User: The target is the bacterial CRISPR protein Csm2: MDKIEFWKDREKKIIDPELFSKKAENFALEIAKDNQQFKGVNKRTQLRKFFDEIVSLNMQAKTSPHGWENILPLVHMVTAKAAYAKGRKLISDNFLNFIKASVNQVEEPCDLDVFNSFFESFIGFYRLHGPNN

The starting nanobody is: QVQLVESGGGLVRTGGSLRLSCAASGSVTSSNLMKWYRQAPGLQREWIATILNSEVKAYASSVEGRFTGSRENEETVYLYLNNLEPEDTAVYYCEVWKPWTVTSYWGQGTQVTVSS

Predicted complex (target, then binder):
Amino acid sequence: MDKIEFWKDREKKIIDPELFSKKAENFALEIAKDNQQFKGVNKRTQLRKFFDEIVSLNMQAKTSPHGWENILPLVHMVTAKAAYAKGRKLISDNFLNFIKASVNQVEEPCDLDVFNSFFESFIGFYRLHGPNN
Amino acid sequence: QVQLVESGGGLVRTGGSLRLSCAASGSVTSSNLMKWYRQAPGLQREWIATILNSEVKAYASSVEGRFTGSRENEETVYLYLNNLEPEDTAVYYCEVWKPWTVTSYWGQGTQVTVSS
């Protein structure tokens, strides 16, 4: 499993040009393959719950009266939620590792922007390549 | 259901600069990607920039350092073309890519011509 890296050049805020295309699609195919091998994991509705949480946190980061310092711990809590879902056999190791690696890359609001956009691209491709449930 | 209009193209000398604009109408949101492409005569369309927001962008190696994208709002992006060379002569296209539906919308393009 390849780690998804957000930045080509973090200081200049330059992302990998294939991040939202080839890399998002390849990851969707990988996660779909996990569902094909173990039908109970990575259901569309389950992954959507994680996506919706990231969207909500990204929105709060942009409008929060408490600032980024209050949002960042909540982003890290998504890893714990993913670990819980893995323990309940609702997600695959590959998806858990994606959540862990992605959350670890979030230090500033712009990282959460990239995470949110990658996740949306992934979900778009997952609707194309993954299960119908 | 998205219409795109590019503008700002024209004739410039080598070393010159231009600003291209892309205005989208219809259902465009902040999570939709706005991208720039170009197509020189007889060649395939080449991706040159992706603009997520005012800070987060990607560029093709052929234009990195010379071209800069910016996004004014959900519906409007710019492409600043600096230090232009004759090989930058092309029709420049804007795309709105919707990740949720994996769909694209395209404009009609704006011509950029760089003379020596």
């Amino acid at each position: 499993m390849d780690k998804i890296e957000f930045w080509k050049d973090r200081e200049k805020k330059i992302i990998d040009p294939e991040l939202f295309s080839k890399k998002a699609e390849n990851f969707a195919l990988e996660i779909a393959k996990d569902n094909q091998q173990f039908k109970g994991v990575n259901k569309r509705t389950q992954l959507r719950k994680f996506f919706d949480e990231i969207v909500s946190l990204n929105m709060q980061a942009k409008t929060s009266p408490h600032g980024w310092e209050n949002i960042l711990p909540l982003v890290h809590m998504v890893t714990a939620k993913a670990a819980y879902a893995k323990g309940r056999k609702l997600i695959s190791d590959n998806f858990l590792n994606f959540i862990k690696a992605s959350v670890n890359q979030v230090e500033e609001p712009c990282d959460l922007d990239v995470f949110n956009s990658f996740f949306e691209s992934f979900i778009g491709f997952y609707r194309l390549h993954g299960p119908n449930n | 259901q998205v219409q795109l209009v590019e503008s700002g193209g024209g004739l410039v000398r080598t070393g010159g600069s231009l600003r291209l604009s892309c205005a989208a109408s219809g259902s465009v949101t902040s999570s939709n990607l706005m991208k720039w492409y170009r197509q020189a005569p007889g060649l395939q369309r080449e991706w040159i920039a992706t603009i997520l927001n005012s800070e987060v962008k990607a560029y093709a190696s052929s234009v990195e350092g010379r071209f800069t994208g910016s996004r004014e709002n959900e519906e409007t992006v710019y492409l600043y073309l600096n230090n232009l060379e004759p090989e930058d002569t092309a029709v420049y296209y804007c795309e709105v890519w919707k990740p949720w539906t994996v769909t694209s919308y395209w404009g009609q393009g704006t011509q950029v011509t760089v003379s020596s």

How does it sit?

Expert: All structures and binding effects here come from a model, with no experiment behind them. Numbering runs sequentially along each chain, rather than by an antibody scheme.

The nanobody lies mainly against target helices. In CDR1, Ser31 hydrogen-bonds to the target's Glu120, and Leu33 rests on its Phe20. In CDR2, Asn53 hydrogen-bonds to the target's Asp113, while residues 56 to 59 meet a target loop around Ile14 and Ile15. CDR3 covers the target from Glu120 to Arg127 using Trp97, Pro99, Trp100 and Val102, with Trp100 also reaching the target's Arg48 and Phe51.

User: What do S31R and N32S do in CDR1?

Expert: The pair is predicted to be strongly beneficial, and this mutant becomes the current lead. Where the binder's Ser31 made a hydrogen bond to the target's Glu120, Arg31 forms a salt bridge. It also lies against the target's Phe51, Asn116 and Ser117, with a backbone hydrogen bond to the last. Binder position 32 makes no lasting contact either way, so the long, positive arginine is the likelier cause, though it is not tested alone.

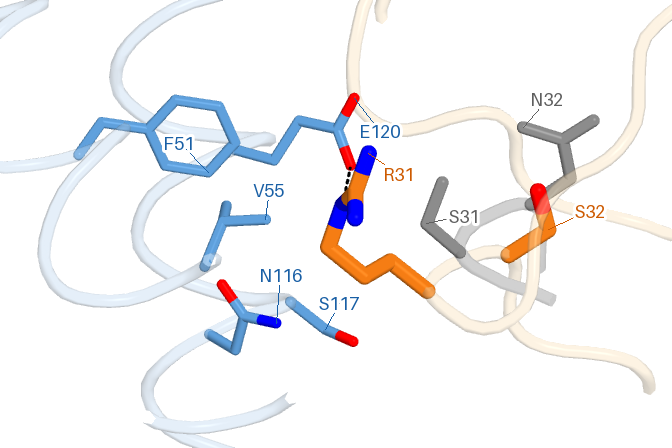
S31R and N32S near the target's Phe51, Asn116, Ser117 and Glu120, with old side chains gray, new ones orange and target residues blue. The close-ups each come from a single predicted structure, whose polar contacts are dashed; the text follows the consensus of the predictions, so the two can differ.

User: And P99L with W100F, in CDR3?

Expert: That mutant is predicted to be strongly deleterious. The binder's Leu99 adds contacts with the target's Phe20 and Ser117, and Phe100 keeps those of the tryptophan. However, the binder's Arg31 loses the target's Asn116 and Ser117, so the bulkier leucine may be competing with it for space.

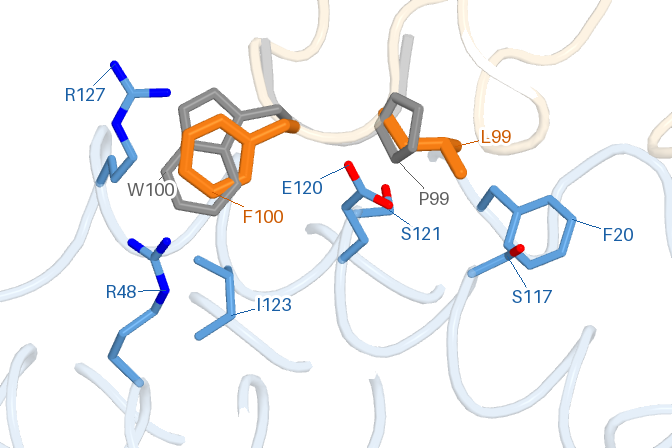
W100F and P99L near the target's Phe20, Arg48, Ser117, Glu120 and Arg127.

User: What about W100F alone?

Expert: It too is predicted to be highly deleterious. The binder's smaller ring still meets the target's Glu120, Ile123 and Arg127, but loses Arg48 and the backbone hydrogen bond to Arg127. Those losses may contribute, although the previous mutant keeps both and also fares badly.

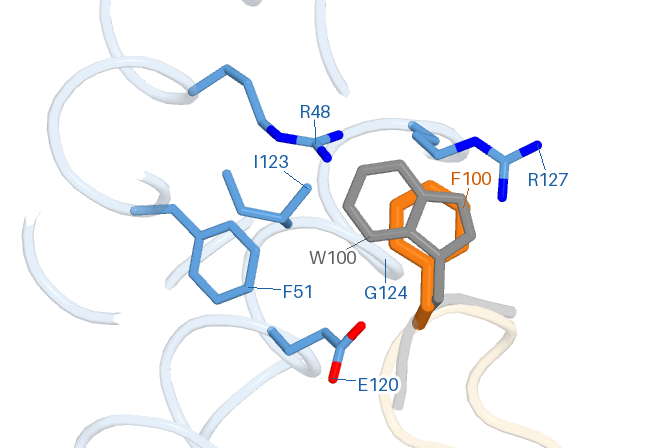
W100F beside the target's Arg48, Glu120, Ile123 and Arg127.

User: How do T29H, E55Q and K57E fare?

Expert: Together they are predicted to be severely deleterious, and the model cannot place the nanobody reliably. In the current lead, Thr29 only grazes the target's Glu120, and Lys57 its Lys12 and Lys13. The binder's Glu55 sits near the target's Asp113, so removing its negative charge might have eased repulsion. These contacts do not explain the result.

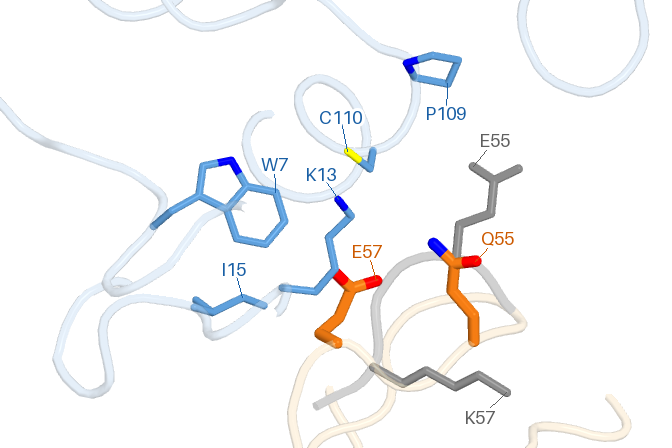
K57E and E55Q, laid onto the earlier design's pose, near the target's Trp7, Lys13, Ile15 and Cys110.

User: What happens with R31K and P99H?

Expert: The predicted effect is strongly deleterious, with no dependable binding arrangement. Lysine keeps the charge of the binder's Arg31 but lacks its flat, hydrogen-bonding guanidinium group. Histidine puts a larger ring where the binder's Pro99 meets the target's Glu120 and Ser121. Either could be responsible.

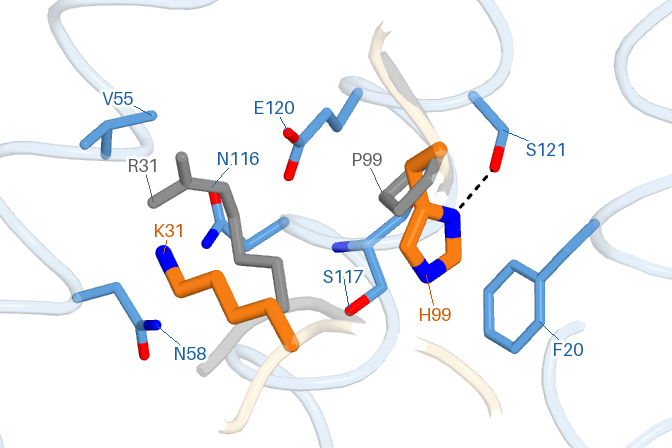
P99H and R31K near the target's Phe20, Asn116, Ser117, Glu120 and Ser121.

User: Suppose R31T is combined with L33Y and A58V?

Expert: This is predicted to be very deleterious, leaving the docking uncertain. Threonine cannot form a salt bridge with the target's Glu120. The other substitutions enlarge binder side chains that already touch the target's Phe20 and Ile14, so crowding is also possible.

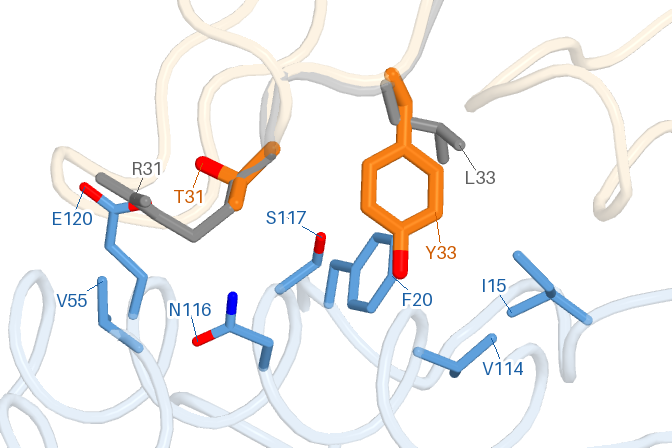
R31T and L33Y, laid onto the earlier design's pose, near the target's Phe20, Ser117 and Glu120.

User: And L33F, N53S and P99I?

Expert: A strongly deleterious effect is predicted, again without a trustworthy placement. The binder's Asn53 hydrogen-bonds to the target's Asp113, which a shorter serine may not reach. The other two add bulk facing the target's Phe20, Glu120 and Ser121. Their individual effects cannot be separated.

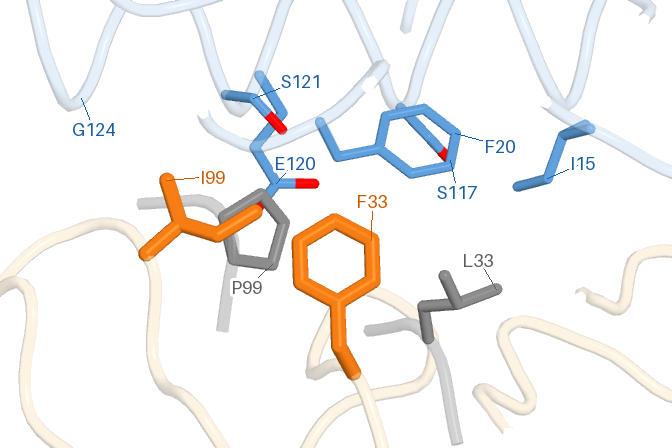
P99I and L33F near the target's Phe20, Ser117, Glu120 and Ser121.

User: What does V102Y do in CDR3?

Expert: On this lead it is predicted to be highly deleterious, and no convincing complex emerges. The binder's Val102 fits against the target's Ser121, Gly124 and Phe125. Perhaps the loop, in its present form, cannot accommodate a large aromatic ring there.

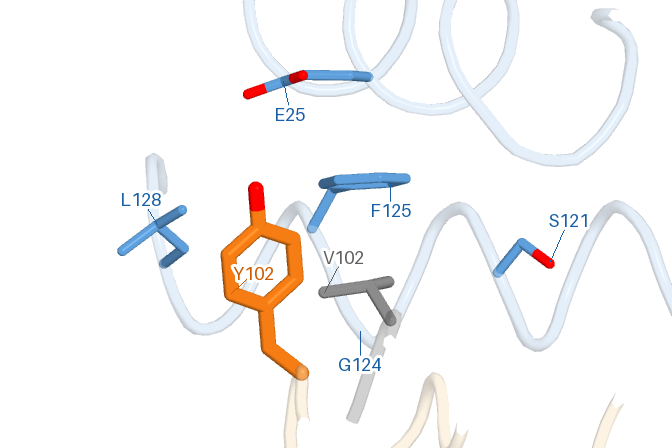
V102Y beside the target's Ser121, Gly124, Phe125 and Leu128.

User: What about R31S with E55G?

Expert: The pair is predicted to be strongly deleterious, with the nanobody's position unresolved. Returning to serine gives up the salt bridge to the target's Glu120, which probably outweighs any relief of repulsion near its Asp113. Glycine may also loosen CDR2.

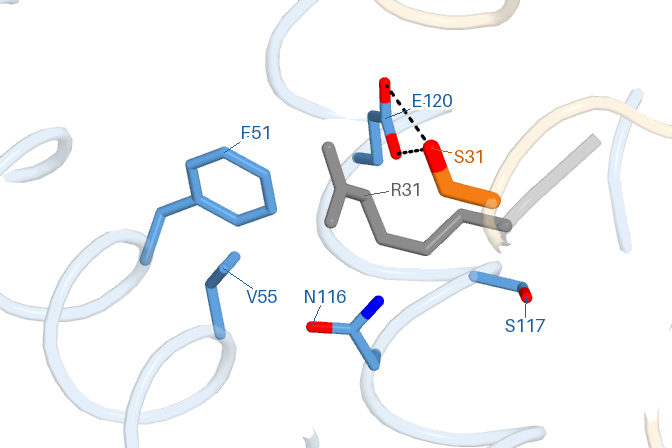
R31S near the target's Phe51, Asn116, Ser117 and Glu120.

User: How does a mutant with L52N and P99L compare?

Expert: These substitutions are predicted to be severely deleterious, and the model settles on no reliable fit. The binder's Leu52, which rests against the target's Asp113, becomes polar, while leucine again adds bulk opposite the target's Glu120 and Ser121. Both Leu99 mutants fare badly, but neither isolates that change.

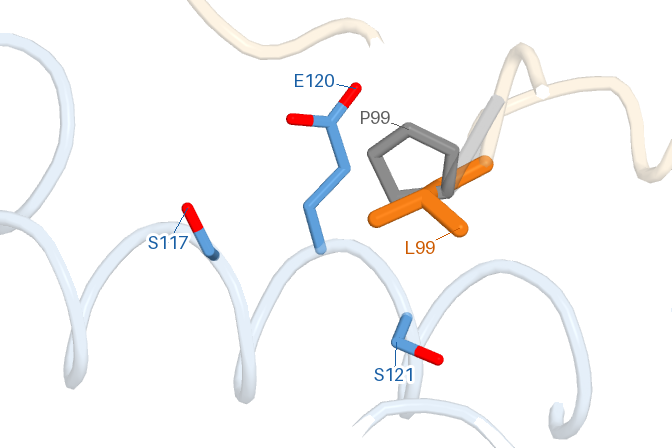
P99L beside the target's Ser117, Glu120 and Ser121.

User: And T29K in CDR1?

Expert: It is predicted to be strongly deleterious, with no credible docking. The binder's Thr29 merely brushes the target's Glu120, so the contacts offer little explanation. A positive charge near that glutamate is evidently not enough in itself.

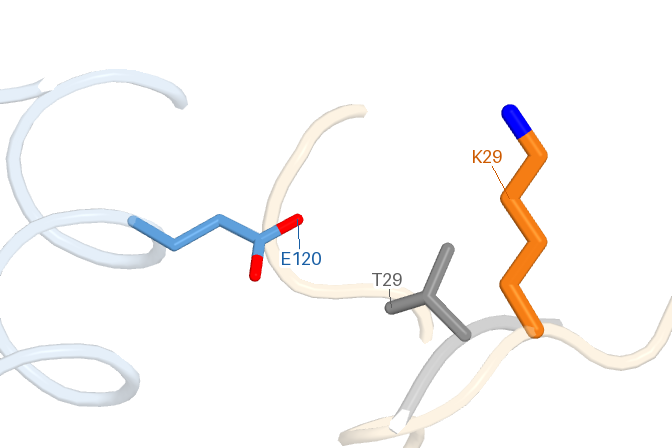
T29K near the target's Glu120.

User: What does P99G do?

Expert: This substitution is predicted to be beneficial, and the mutant takes over as the current lead. The binder's Pro99 pressed against the target's Glu120 and Ser121, whereas Gly99 only skims them and Gly124. The binder's Arg31 gains the target's Val55, and Val102 loses the target's Ser121. Removing the rigid proline ring may let CDR3 settle more comfortably along the helix.

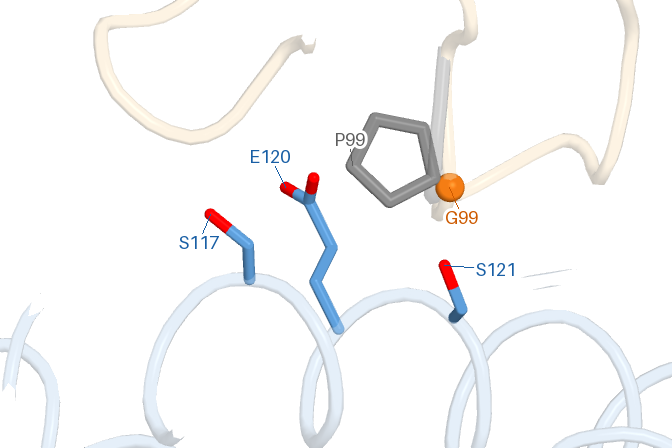
P99G beside the target's Ser117, Glu120 and Ser121.

User: What if S54K, W100F and V102Y are added?

Expert: The combination is predicted to be deleterious, so the current lead stays. The binder's Phe100 keeps the backbone hydrogen bond to the target's Arg127, but no longer nestles against that residue or Arg48. The binder's Tyr102 gains the target's Leu128, and Gly99 forms a backbone hydrogen bond to the target's Glu120. Binder position 54 makes no stable contact before or after. The reduced packing at binder position 100 may outweigh the gains.

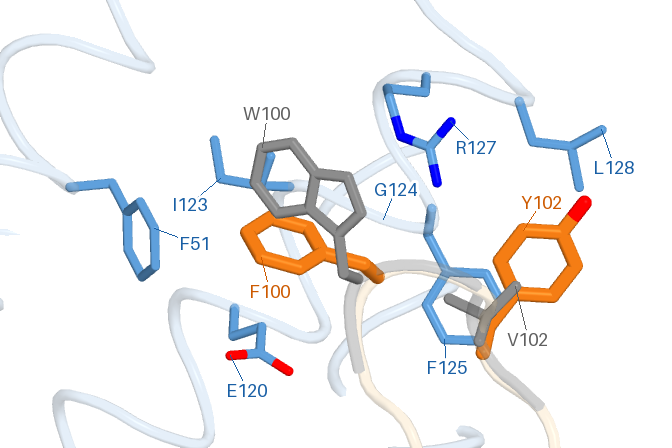
W100F and V102Y near the target's Phe51, Ile123, Phe125, Arg127 and Leu128.

User: And S30N, R31K and K57L?

Expert: They are predicted to be highly deleterious, leaving the binding mode in doubt. The binder's Ser30 has no lasting target contact and Lys57 has only faint ones. Suspicion therefore falls on losing Arg31 and its network around the target's Ser117 and Glu120, although the substitution is not isolated.

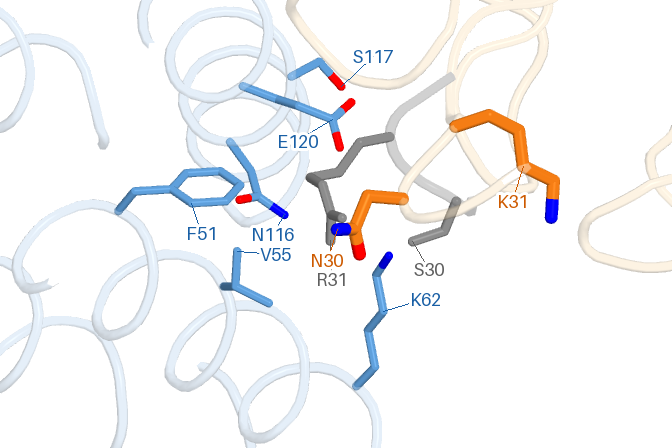
R31K and S30N, laid onto the earlier design's pose, near the target's Val55, Asn116, Ser117 and Glu120.

User: How does V102Y alone fare on the current lead?

Expert: Here it is predicted to be neutral, and it is not carried forward. The binder's Tyr102 keeps the target's Gly124 and Phe125 and adds Leu128, while Trp97 picks up the target's Ser21. The added contacts bring no clear advantage. Still, this mutant differs from the earlier V102Y mutant only by having Gly99, which suggests that a more flexible loop can accommodate the ring.

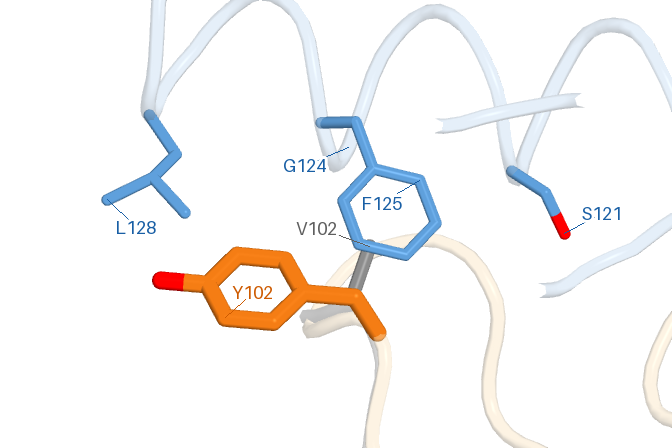
V102Y beside the target's Gly124, Phe125 and Leu128.

User: What about S30V with R31T?

Expert: The prediction is strongly deleterious, and the nanobody shifts on the target. Its Thr31 touches the target's Ser117 and hydrogen-bonds to Glu120, but the salt bridge goes, as do contacts with Phe51, Val55 and Asn116. Binder position 30 stays unengaged, so the short, neutral threonine is the probable cause.

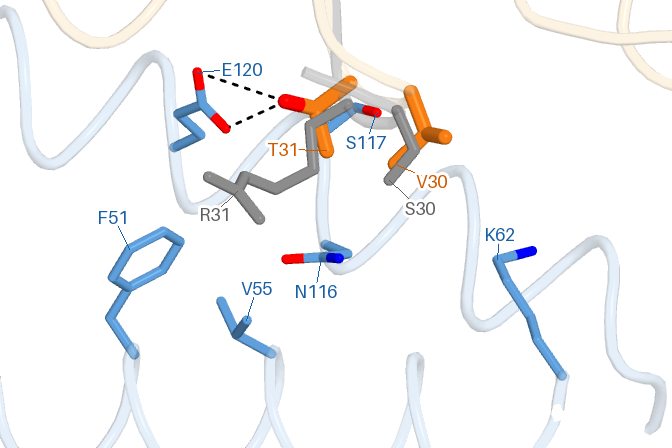
R31T and S30V near the target's Phe51, Val55, Asn116, Ser117 and Glu120.

User: And K98I together with W100F and V102Y?

Expert: This trio is predicted to be beneficial and becomes the current lead. The binder's Lys98 made no lasting contact, and Ile98 only grazes the target's Glu120. The binder's Phe100 loses the target's Arg48 but keeps Phe51, Glu120, Ile123 and Arg127, including the backbone hydrogen bond. The binder's Tyr102 adds the target's Leu128, Trp97 adds its Ser21, and Gly99 makes a backbone hydrogen bond to its Glu120.

The same two aromatic substitutions are predicted to be deleterious alongside S54K. Isoleucine may help shape CDR3, or Lys54 may be harmful in that other mutant; the comparison cannot tell which.

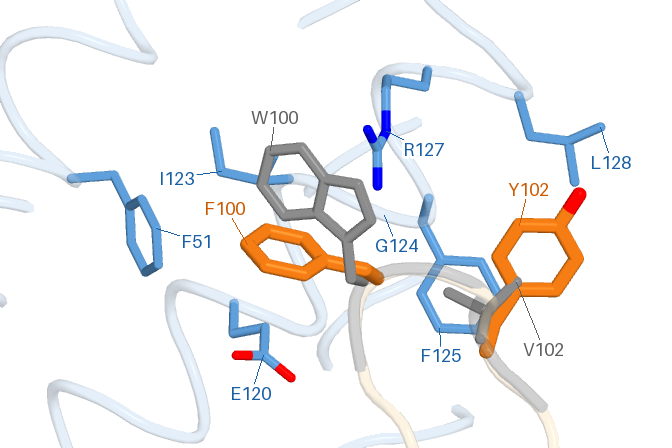
W100F and V102Y near the target's Phe51, Glu120, Ile123, Arg127 and Leu128.

User: Which design is best overall, and what does this target want?

Expert: The best carries S31R, N32S, K98I, P99G, W100F and V102Y. It is predicted to be a large improvement on the start, with a confidently modelled interface.

Its sequence is: QVQLVESGGGLVRTGGSLRLSCAASGSVTSRSLMKWYRQAPGLQREWIATILNSEVKAYASSVEGRFTGSRENEETVYLYLNNLEPEDTAVYYCEVWIGFTYTSYWGQGTQVTVSS

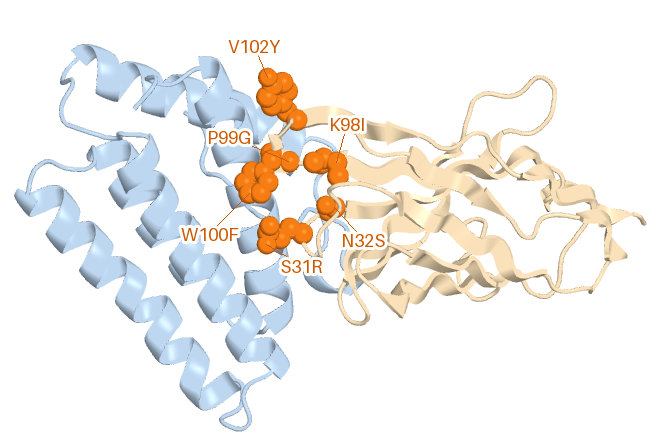
The whole final complex, with the target pale blue, the binder pale orange and side chains that differ from the start as orange spheres.

The predictions favor a binder centered on the target helix running from Asp113 to Leu128. At binder position 31 they favor arginine, which pairs with the target's Glu120 while reaching Phe51, Asn116 and Ser117. Every mutant replacing it, even with lysine, fares much worse, though each carries other substitutions. At binder position 99 they favor glycine, whose backbone can hydrogen-bond to the same glutamate.

Binder aromatics cover the nearby surface: Trp97 on the target's Phe20 and Phe125, Phe100 on its Phe51, Ile123 and Arg127, and Tyr102 on its Gly124, Phe125 and Leu128. Phe100 and Tyr102 are favored only together with Ile98 and Gly99, and each alone is predicted to be strongly deleterious in the Pro99 loop.

Supporting contacts come from the binder's Leu33 on the target's Phe20, Leu52 and Asn53 on its Asp113, Val56 on its Trp7 and Cys110, and Ala58 on its Ile14, although none is tested alone. The predictions argue against replacing the binder's Arg31, putting lysine at position 29 and, more tentatively, adding bulk at position 99.